The patch of the target covered here is a mixed one: aromatic side chains from its strands sit beside acidic and basic residues, with loops and a short stretch of helix around them. The target is a DUF427 domain-containing protein from Pseudomonadota, and the binder is a small helical protein of 82 residues. Every structure, and every effect on binding described below, is the output of a prediction model; none of it has been measured in a laboratory.

The target sequence: MTHTAIWHGKVIAASDRTLEVGGYVYFPRESVQMELLTASARTADDLKCPHGVRFYDLADGGAVSKRAAWSYEAPQPAMKPVDHWIGFWEDVEIK

The starting binder: SYEEARAALDAAKDFIEIVAEMVKELLEKDPSAKPLEDELNALIAEYKKINGGPLIADEITKLDQKVAGLHPKVAKRKSDLQ

Folding the sequences together gives this model.
């Protein structure tokens, strides 16, 4: 599938190899401007996820969107297709 | 196999239960999160339908994937309250 992720008017990910899983679009990690992502502080709720979820904050030029991205980094079989891929939400627009 | 499908469905159920407790805790502090409870209840209904009939692996996988999609929304809303 082909998608673009846009945050505050900036393209932060673009790929023709996206997957839609569980109602979200996931981008291959190599298609994402990872320098804009910083791992969020992990919570007890995050640690309970059987797929090893990791949240990321988006930041660029003073703008910040906390926990606006996530990735499954120890997925069980159901989420293996998007292992270490990036999902976006909040103020990130998916086209 | 039936045993693999049963184990996968039980895992999805356990994940639903994790998210259900998170939703309960969230709603105690933020009633505006009610739409997330509606999403959870739809997944519980889907679980019951799958569990009450022949176990179909693709349906079980899609259920788990939908729960995985709900979890980050609930986790983020809970995190925002701190």
């Amino acid at each position: 599938m082909t998608h673009t992720a846009i945050w505050h008017g900036k393209v932060i990910a673009a790929s023709d190899r996206t997957l839609e899983v569980g109602g979200y679009v996931y981008f291959p990690r190599e298609s994402v401007q990872m320098e804009l992502l910083t791992a969020s502080a992990r919570t007890a709720d995050d640690l309970k996820c059987p797929h090893g979820v990791r949240f990321y904050d988006l930041a660029d030029g003073g703008a910040v969107s906390k926990r606006a991205a996530w990735s499954y980094e120890a997925p069980q079989p159901a989420m293996k297709p998007v292992d270490h891929w990036i999902g976006f939400w909040e103020d990130v627009e998916i086209k | 196999s039936y045993e693999e499908a049963r184990a996968a469905l039980d895992a999805a159920k356990d994940f639903i239960e994790i998210v259900a407790e998170m939703v309960k805790e969230l709603l105690e502090k933020d009633p505006s999160a009610k739409p997330l409870e509606d999403e959870l209840n739809a997944l519980i209904a889907e679980y019951k339908k799958i569990n009450g009939g022949p176990l179909i692996a693709d349906e079980i996988t899609k259920l788990d994937q939908k729960v995985a999609g709900l979890h980050p929304k609930v986790a983020k809303r809970k995190s925002d309250l701190q």

Two of the binder's helices do the work. From helix 1, Phe15 rests against the target's Pro50 and His51, Ile18 against Lys48, and Met22 against Asp45. Helix 3 supplies most of the rest. Its Gln65 touches the target's Val21, Ala78 and Met79, Pro72 lies on Phe55 and Trp70, and Lys76 pairs with Glu90, while Lys78 pairs with Asp45. Each trial below makes one substitution in the parent, meaning the best design so far. The starting binder is the first parent, and a variant takes over that role only if it ranks better.

What happens if helix 1 gains a positive charge through Ala7Lys? The trial is predicted to be harmless, ranking about level, and the parent stays. Ala7 has no steady contact with the target, and neither does Lys7. The likely reason is simply that this position lies away from the interface, so a larger, charged side chain has little there to help or disturb.

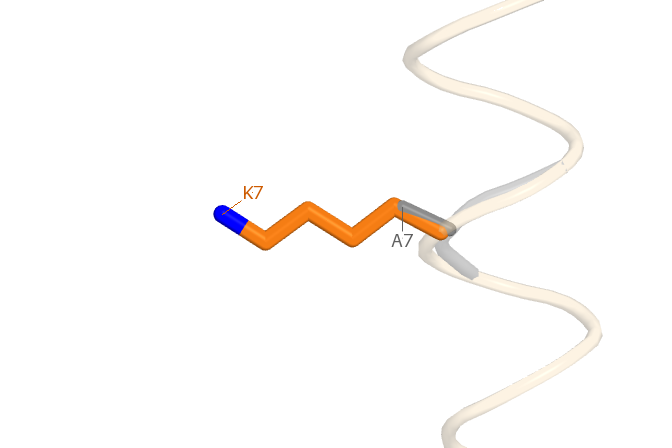
Ala7Lys on the binder, with the old side chain in gray and the new one in orange; no target residue, which would be blue, is close enough to be drawn. Dashes in these pictures mark polar contacts in a single prediction; a bond that most other predictions lack is treated as absent in the text.

How much does the long side chain of Lys76 matter, if Lys76Ala trims it to a stub? This variant ranks worse, so the parent is kept. In helix 3, Lys76 lies against the target's Arg67, Trp89 and Glu90 and forms a salt bridge with Glu90. Ala76 keeps only the contact with Trp89. Losing the positive charge opposite an acidic residue probably accounts for at least part of the drop.

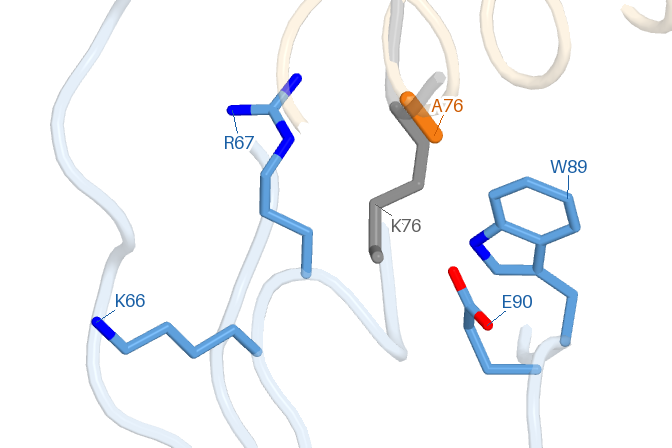
Lys76Ala beside the target's Lys66, Arg67, Trp89 and Glu90.

Can helix 1 carry a lysine one turn further along, with Ala11Lys? The prediction sees no real difference, and the parent does not change. Ala11 makes no steady contact with the target, while Lys11 only grazes the target's Gln76. A contact that slight would not be expected to shift binding much in either direction.

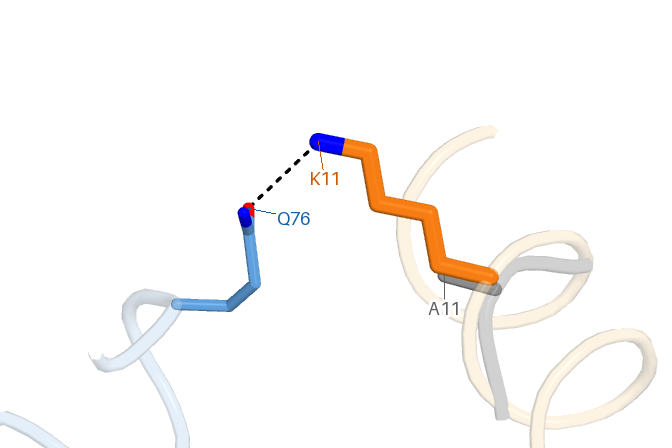
Ala11Lys near the target's Gln76.

Would a longer, charged side chain suit the middle of helix 3, as in Gln65Arg? It is predicted to destabilize the complex by a large margin, and the parent stands. Gln65 touches the target's Val21, Ala78 and Met79, and its side chain hydrogen-bonds to the backbone of Ala78. The model cannot place the arginine variant reliably, so its new contacts can't be read. One plausible inference is that a full positive charge is poorly matched to these largely nonpolar neighbors.

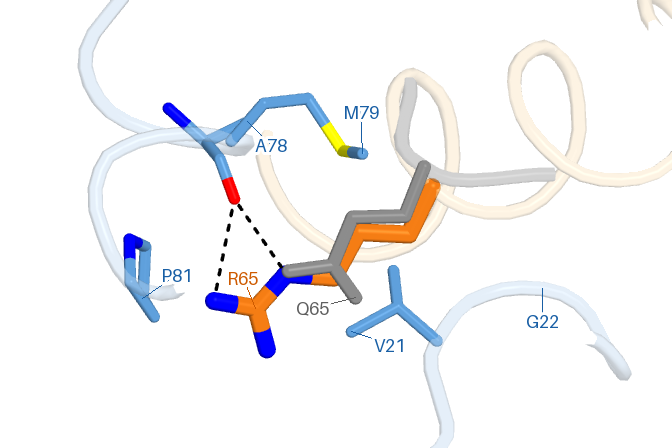
Gln65Arg facing the target's Val21, Gly22, Ala78, Met79 and Pro81.

What does Gly69Lys do, giving a side chain to a helix 3 position that has none? It comes out far behind in the prediction, leaving the parent in place. Gly69 makes only light contact with the target's Gly22, Tyr24 and Tyr72. No dependable placement emerges for the lysine variant, but size offers a reasonable explanation: a glycine this close to the target probably leaves little space for a long side chain.

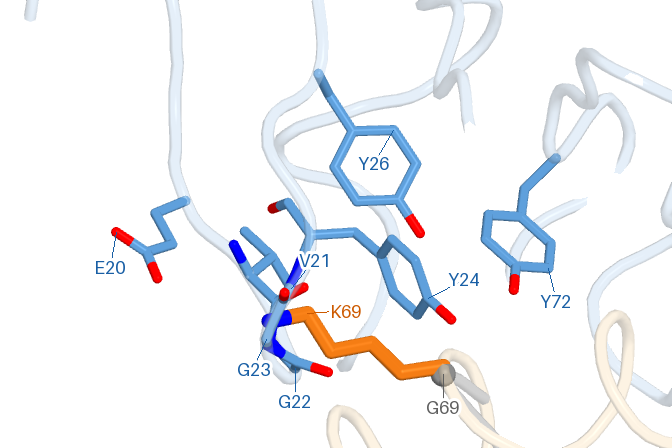
Gly69Lys, with the variant laid onto the earlier design's pose, near the target's Gly22, Tyr24 and Tyr72.

What if position 65 receives an aromatic ring that also carries a hydroxyl, through Gln65Tyr? This one ranks better and becomes the new parent. Tyr65 still lies on the target's Val21 and Met79, though Gln65's contact with Ala78 and its hydrogen bond to that residue's backbone are gone. Elsewhere, helix 1 draws closer: Ala11 now touches the target's Gln76, Asp14 touches Pro50, and Phe15 adds Cys49. In exchange, the Ala68 backbone loses its hydrogen bond to Tyr72, and His71 lets go of Cys49 and the Asp45 backbone. A larger, partly polar ring may suit this mostly nonpolar spot, but the changes elsewhere make it hard to say where the gain comes from.

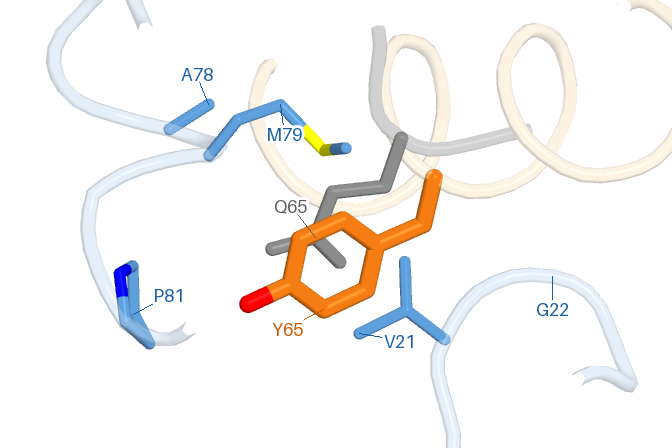
Gln65Tyr over the target's Val21, Gly22, Ala78, Met79 and Pro81.

Does lengthening an acidic side chain by a single carbon matter, as in Asp14Glu on helix 1? It is expected to be a much weaker binder, and the Tyr65 design remains the parent. Asp14 rests against the target's Pro50, while the glutamate variant has no pose the model trusts. The charge is the same in both, which leaves size as the obvious difference, yet the contacts do not explain so large a fall.

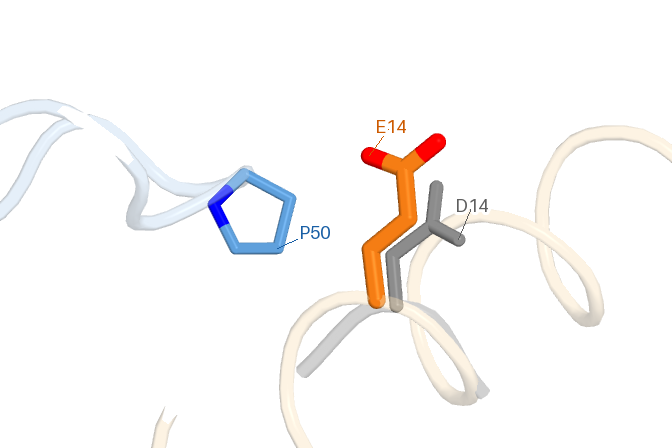
Asp14Glu next to the target's Pro50.

Can an all-carbon ring stand in for histidine on helix 3, with His71Phe? The substitution is predicted to be strongly harmful, and the parent holds. His71 touches the target's Val53, Phe55 and Tyr72 and hydrogen-bonds to Tyr72. Phe71 keeps Val53 and Phe55 and picks up Cys49, but it cannot make that hydrogen bond. Helix 1 also loses its contacts with the target's Gln76, Pro50 and Cys49. Nonpolar contact survives here, so the missing polarity is the likelier problem.

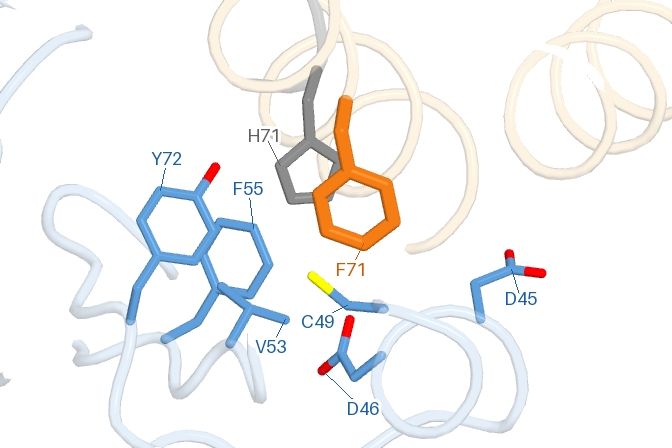
His71Phe among the target's Asp45, Asp46, Cys49, Val53, Phe55 and Tyr72.

What about replacing a small polar residue at the start of helix 3 with a bulkier, greasy one, Thr61Ile? It ranks far worse, so the parent carries on. Thr61 sits against the target's Ala78. Ile61 has no reliable placement, so there is nothing firm to compare. Isoleucine is larger and lacks threonine's hydroxyl, and either difference could be at fault.

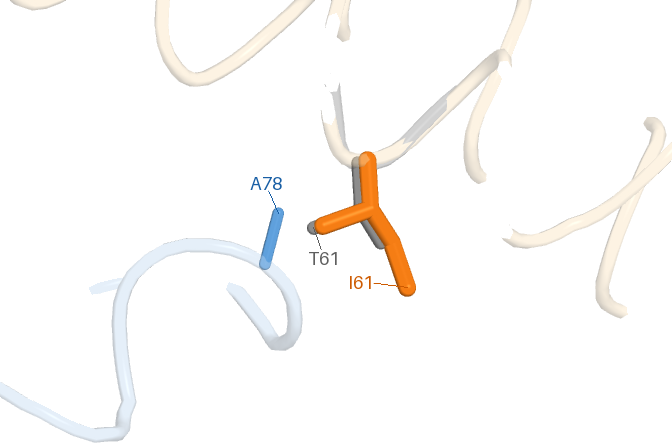
Thr61Ile beside the target's Ala78.

Is one positive charge as good as another at position 73, where Lys73Arg swaps them? Not according to the model, which places the variant far behind the parent. Lys73, on helix 3, lies on the target's Trp89. Arg73 keeps that contact and adds Tyr24, while Thr61 loses its touch on Ala78 some distance away. By local contacts alone the arginine looks no poorer, so the size of the loss goes largely unexplained; arginine's bulkier head group is one possible cause.

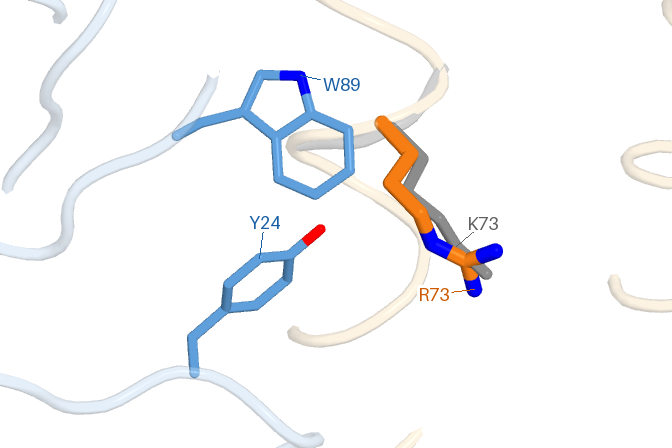
Lys73Arg by the target's Tyr24 and Trp89.

How does helix 1 respond when a long nonpolar side chain gives way to a short polar one, Met22Asn? The complex is predicted to be destabilized, and heavily, so the parent is unchanged. Met22 lies along the target's Asp45, whereas Asn22 scarcely reaches it. Nearby, Ile18 gains a contact with Cys49, which evidently does not make up the difference in the prediction. Lost size is the simplest explanation.

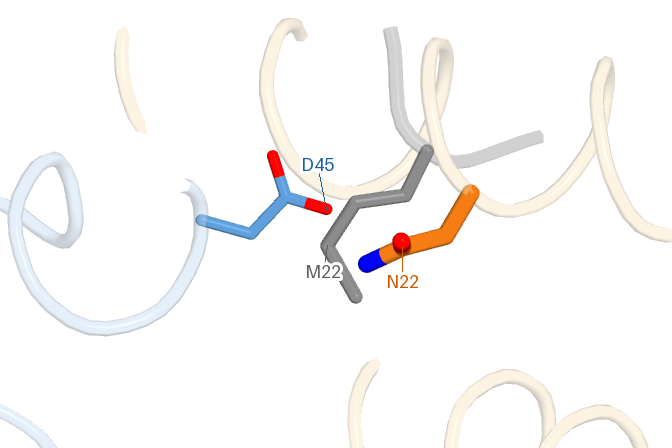
Met22Asn near the target's Asp45.

Can a position that never meets the target still matter, as Pro54Lys asks in the loop before helix 3? In the prediction it does: the variant ranks far worse, and the parent stays. Neither Pro54 nor Lys54 has a steady contact with the target. The one listed change is that Thr61 loses its contact with Ala78, which is too little to explain the result. Proline is more rigid than lysine, so the loop may depend on it for shape, but that remains a guess.

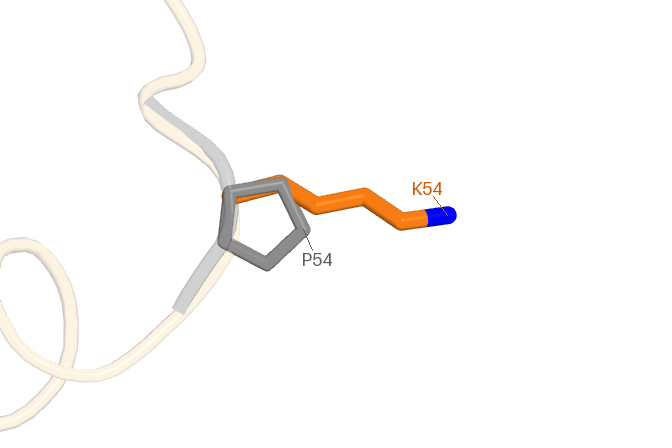
Pro54Lys, with the old binder laid onto the new pose; no target residue is close enough to be drawn.

What does Asp64 owe to its negative charge, which Asp64Asn removes at almost constant size? A great deal, it seems, since the variant is expected to be a much weaker binder and the parent is retained. On helix 3, Asp64 hydrogen-bonds to the target's His51 and touches Ala78. Asn64 keeps only Ala78. Tyr65 gains contacts with the target's Leu19 and Val82, while helix 1 loses several of its own. The missing charge beside His51 is a sensible suspect.

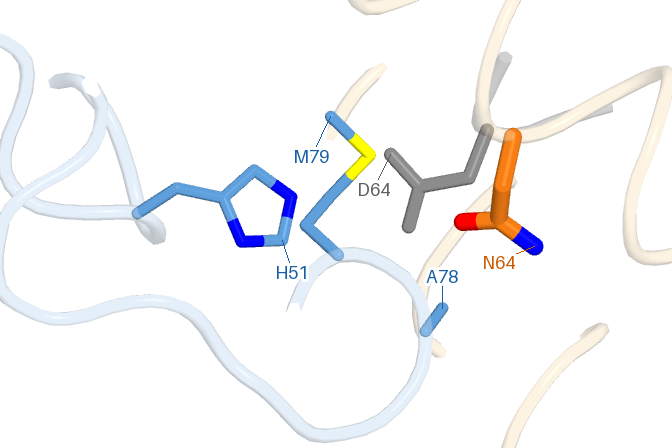
Asp64Asn near the target's His51, Ala78 and Met79.

Is the ring at position 65 enough without its hydroxyl, as in Tyr65Phe? It falls far behind in the prediction, and Tyr65 stays in the parent. Phe65 holds on to the target's Val21 and Met79 and even adds Val82. Away from the substitution, Ala11 and Asp14 on helix 1 lose their contacts with Gln76 and Pro50. Because only the hydroxyl differs, the polar group appears to matter, although the parent shows no direct hydrogen bond from it to the target.

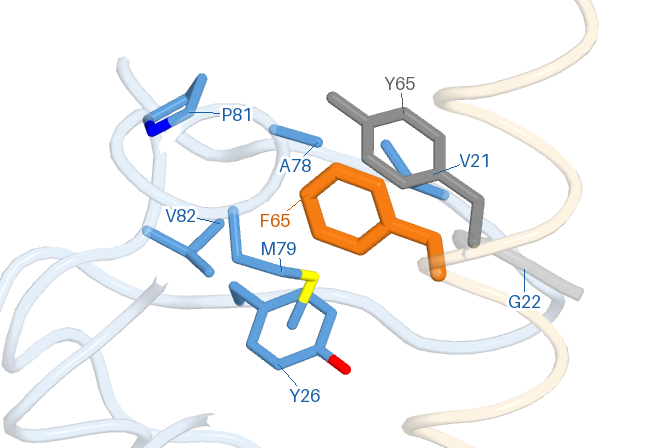
Tyr65Phe over the target's Val21, Gly22, Ala78, Met79, Pro81 and Val82.

Then would a larger ring with a polar edge do, using Tyr65Trp? The model ranks it worse, by a plain rather than a large margin, and the parent remains. Trp65 keeps the target's Val21, loses Met79, and hydrogen-bonds to the backbone of Ala78. Meanwhile Lys73 loses Trp89, and Lys76 loses its hydrogen bond to the backbone of Lys66. The extra bulk may disturb these neighbors, even with a polar contact in place.

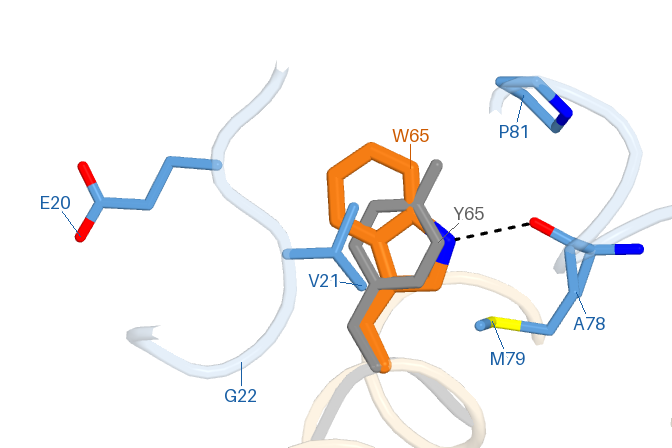
Tyr65Trp against the target's Glu20, Val21, Gly22, Ala78, Met79 and Pro81.

Since Lys73 lies on a tryptophan, could a purely nonpolar side chain serve there, as in Lys73Leu? The substitution is predicted to be very harmful, and the parent keeps its lysine. Leu73 still touches the target's Trp89. Lys76 trades its hydrogen bond to the Lys66 backbone for a salt bridge with Glu90. Loss of positive charge at position 73 may contribute, but the arginine variant shows that charge alone is not sufficient, and the contacts do not settle the matter.

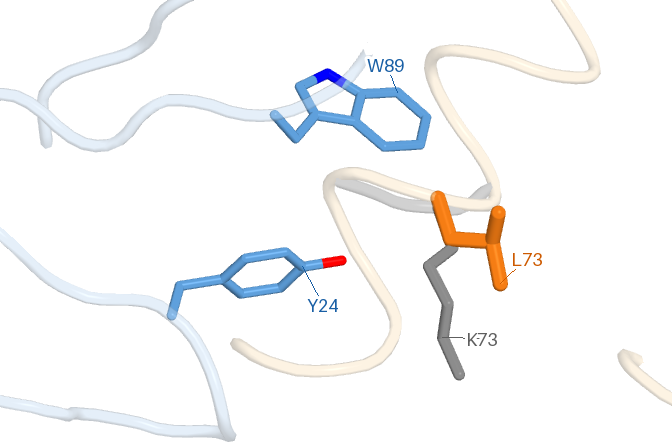
Lys73Leu by the target's Tyr24 and Trp89.

What if the lysine near the end of helix 3 becomes an aromatic residue, Lys78Tyr? The result is a far worse rank, with the parent again unchanged. Lys78 forms a salt bridge with the target's Asp45. Tyr78 has no trustworthy pose, but tyrosine is normally uncharged and cannot replace that pairing, which probably explains much of the loss.

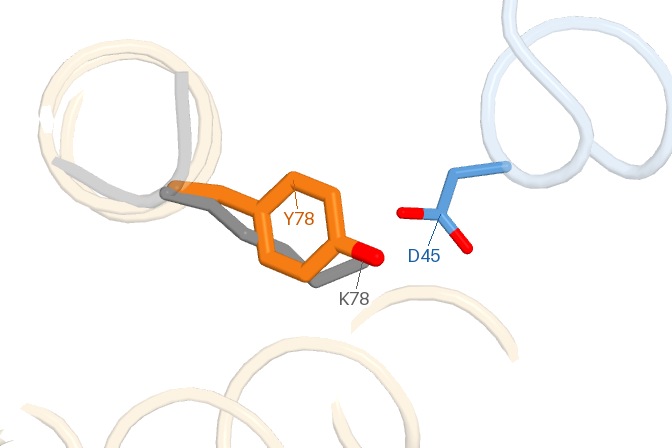
Lys78Tyr, with the variant laid onto the earlier design's pose, near the target's Asp45.

And what does a longer, more flexible nonpolar side chain do on helix 3, with Pro72Leu? It is predicted to stabilize the complex, and the variant becomes the parent. Pro72 touches the target's Tyr24 and Trp70; Leu72 keeps Trp70 and reaches Phe55 and Trp89, though it gives up Tyr24. Tyr65 gains Gly22 and Ala78, and His71 regains its hydrogen bond to the Asp45 backbone. Helix 1 pays for this with the Ala11, Asp14 and Phe15 contacts to Gln76, Pro50 and Cys49. Leucine's greater reach across an aromatic surface is a likely source of the gain.

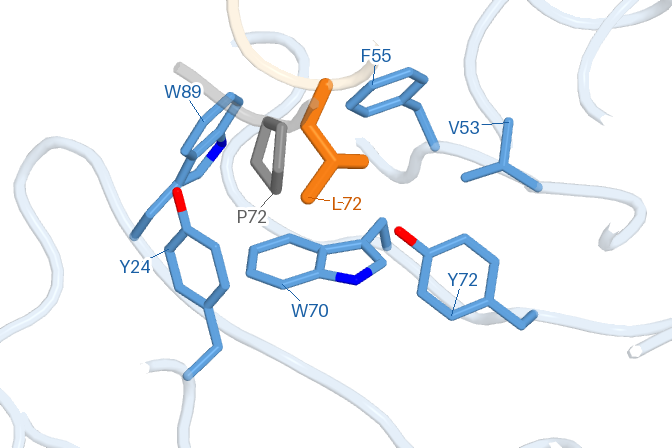
Pro72Leu among the target's Tyr24, Val53, Phe55, Trp70, Tyr72 and Trp89.

The overall best design therefore carries Gln65Tyr+Pro72Leu, and it is predicted to be a far stronger binder than the starting design. Each substitution ranked better when it was added, but Pro72Leu was tried only with Tyr65 already present, so its effect alone is unknown.

The best design: SYEEARAALDAAKDFIEIVAEMVKELLEKDPSAKPLEDELNALIAEYKKINGGPLIADEITKLDYKVAGLHLKVAKRKSDLQ

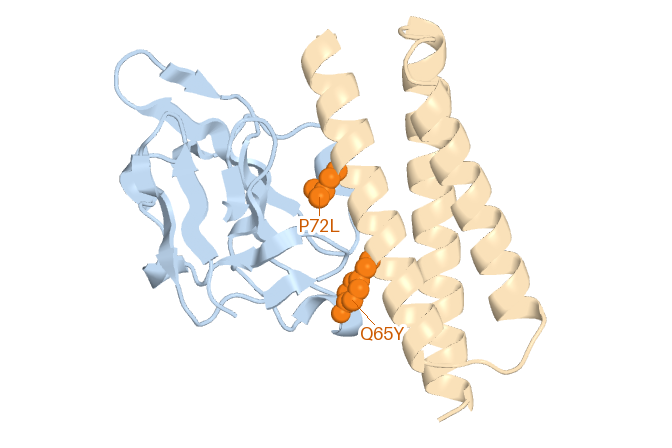
The whole complex, with the target in pale blue, the binder in pale orange, and the side chains that differ from the start, at positions 65 and 72, as orange spheres.

What, then, does this target want from a binder? The predictions favor a helix 3 that mixes nonpolar reach with well-placed polar groups. At position 65, facing Val21, Ala78 and Met79, they favor tyrosine: it ranks above glutamine, and phenylalanine and tryptophan both rank below it, so a ring of moderate size with a hydroxyl looks best. At position 72, over Phe55, Trp70 and Trp89, leucine is preferred to proline.

Charge matters around that core. The predictions favor keeping lysine at 76, near Arg67, Trp89 and Glu90, and at 78, opposite Asp45. They also favor aspartate at 64, near His51, and histidine at 71, where a polar ring does better than a plain one. Lysine is preferred at 73 over both arginine and leucine, for reasons the contacts leave open. On helix 1, a long nonpolar side chain such as Met22 suits the spot by Asp45, and Asp14 tolerates not even glutamate in the prediction.

As for what to avoid, the predictions speak against bulk at Gly69, a positive charge at 65, isoleucine at 61, and lysine in place of Pro54, even though that loop never touches the target. Lysine at 7 or 11 looks neutral, but both were tried only in the starting design, before position 65 changed.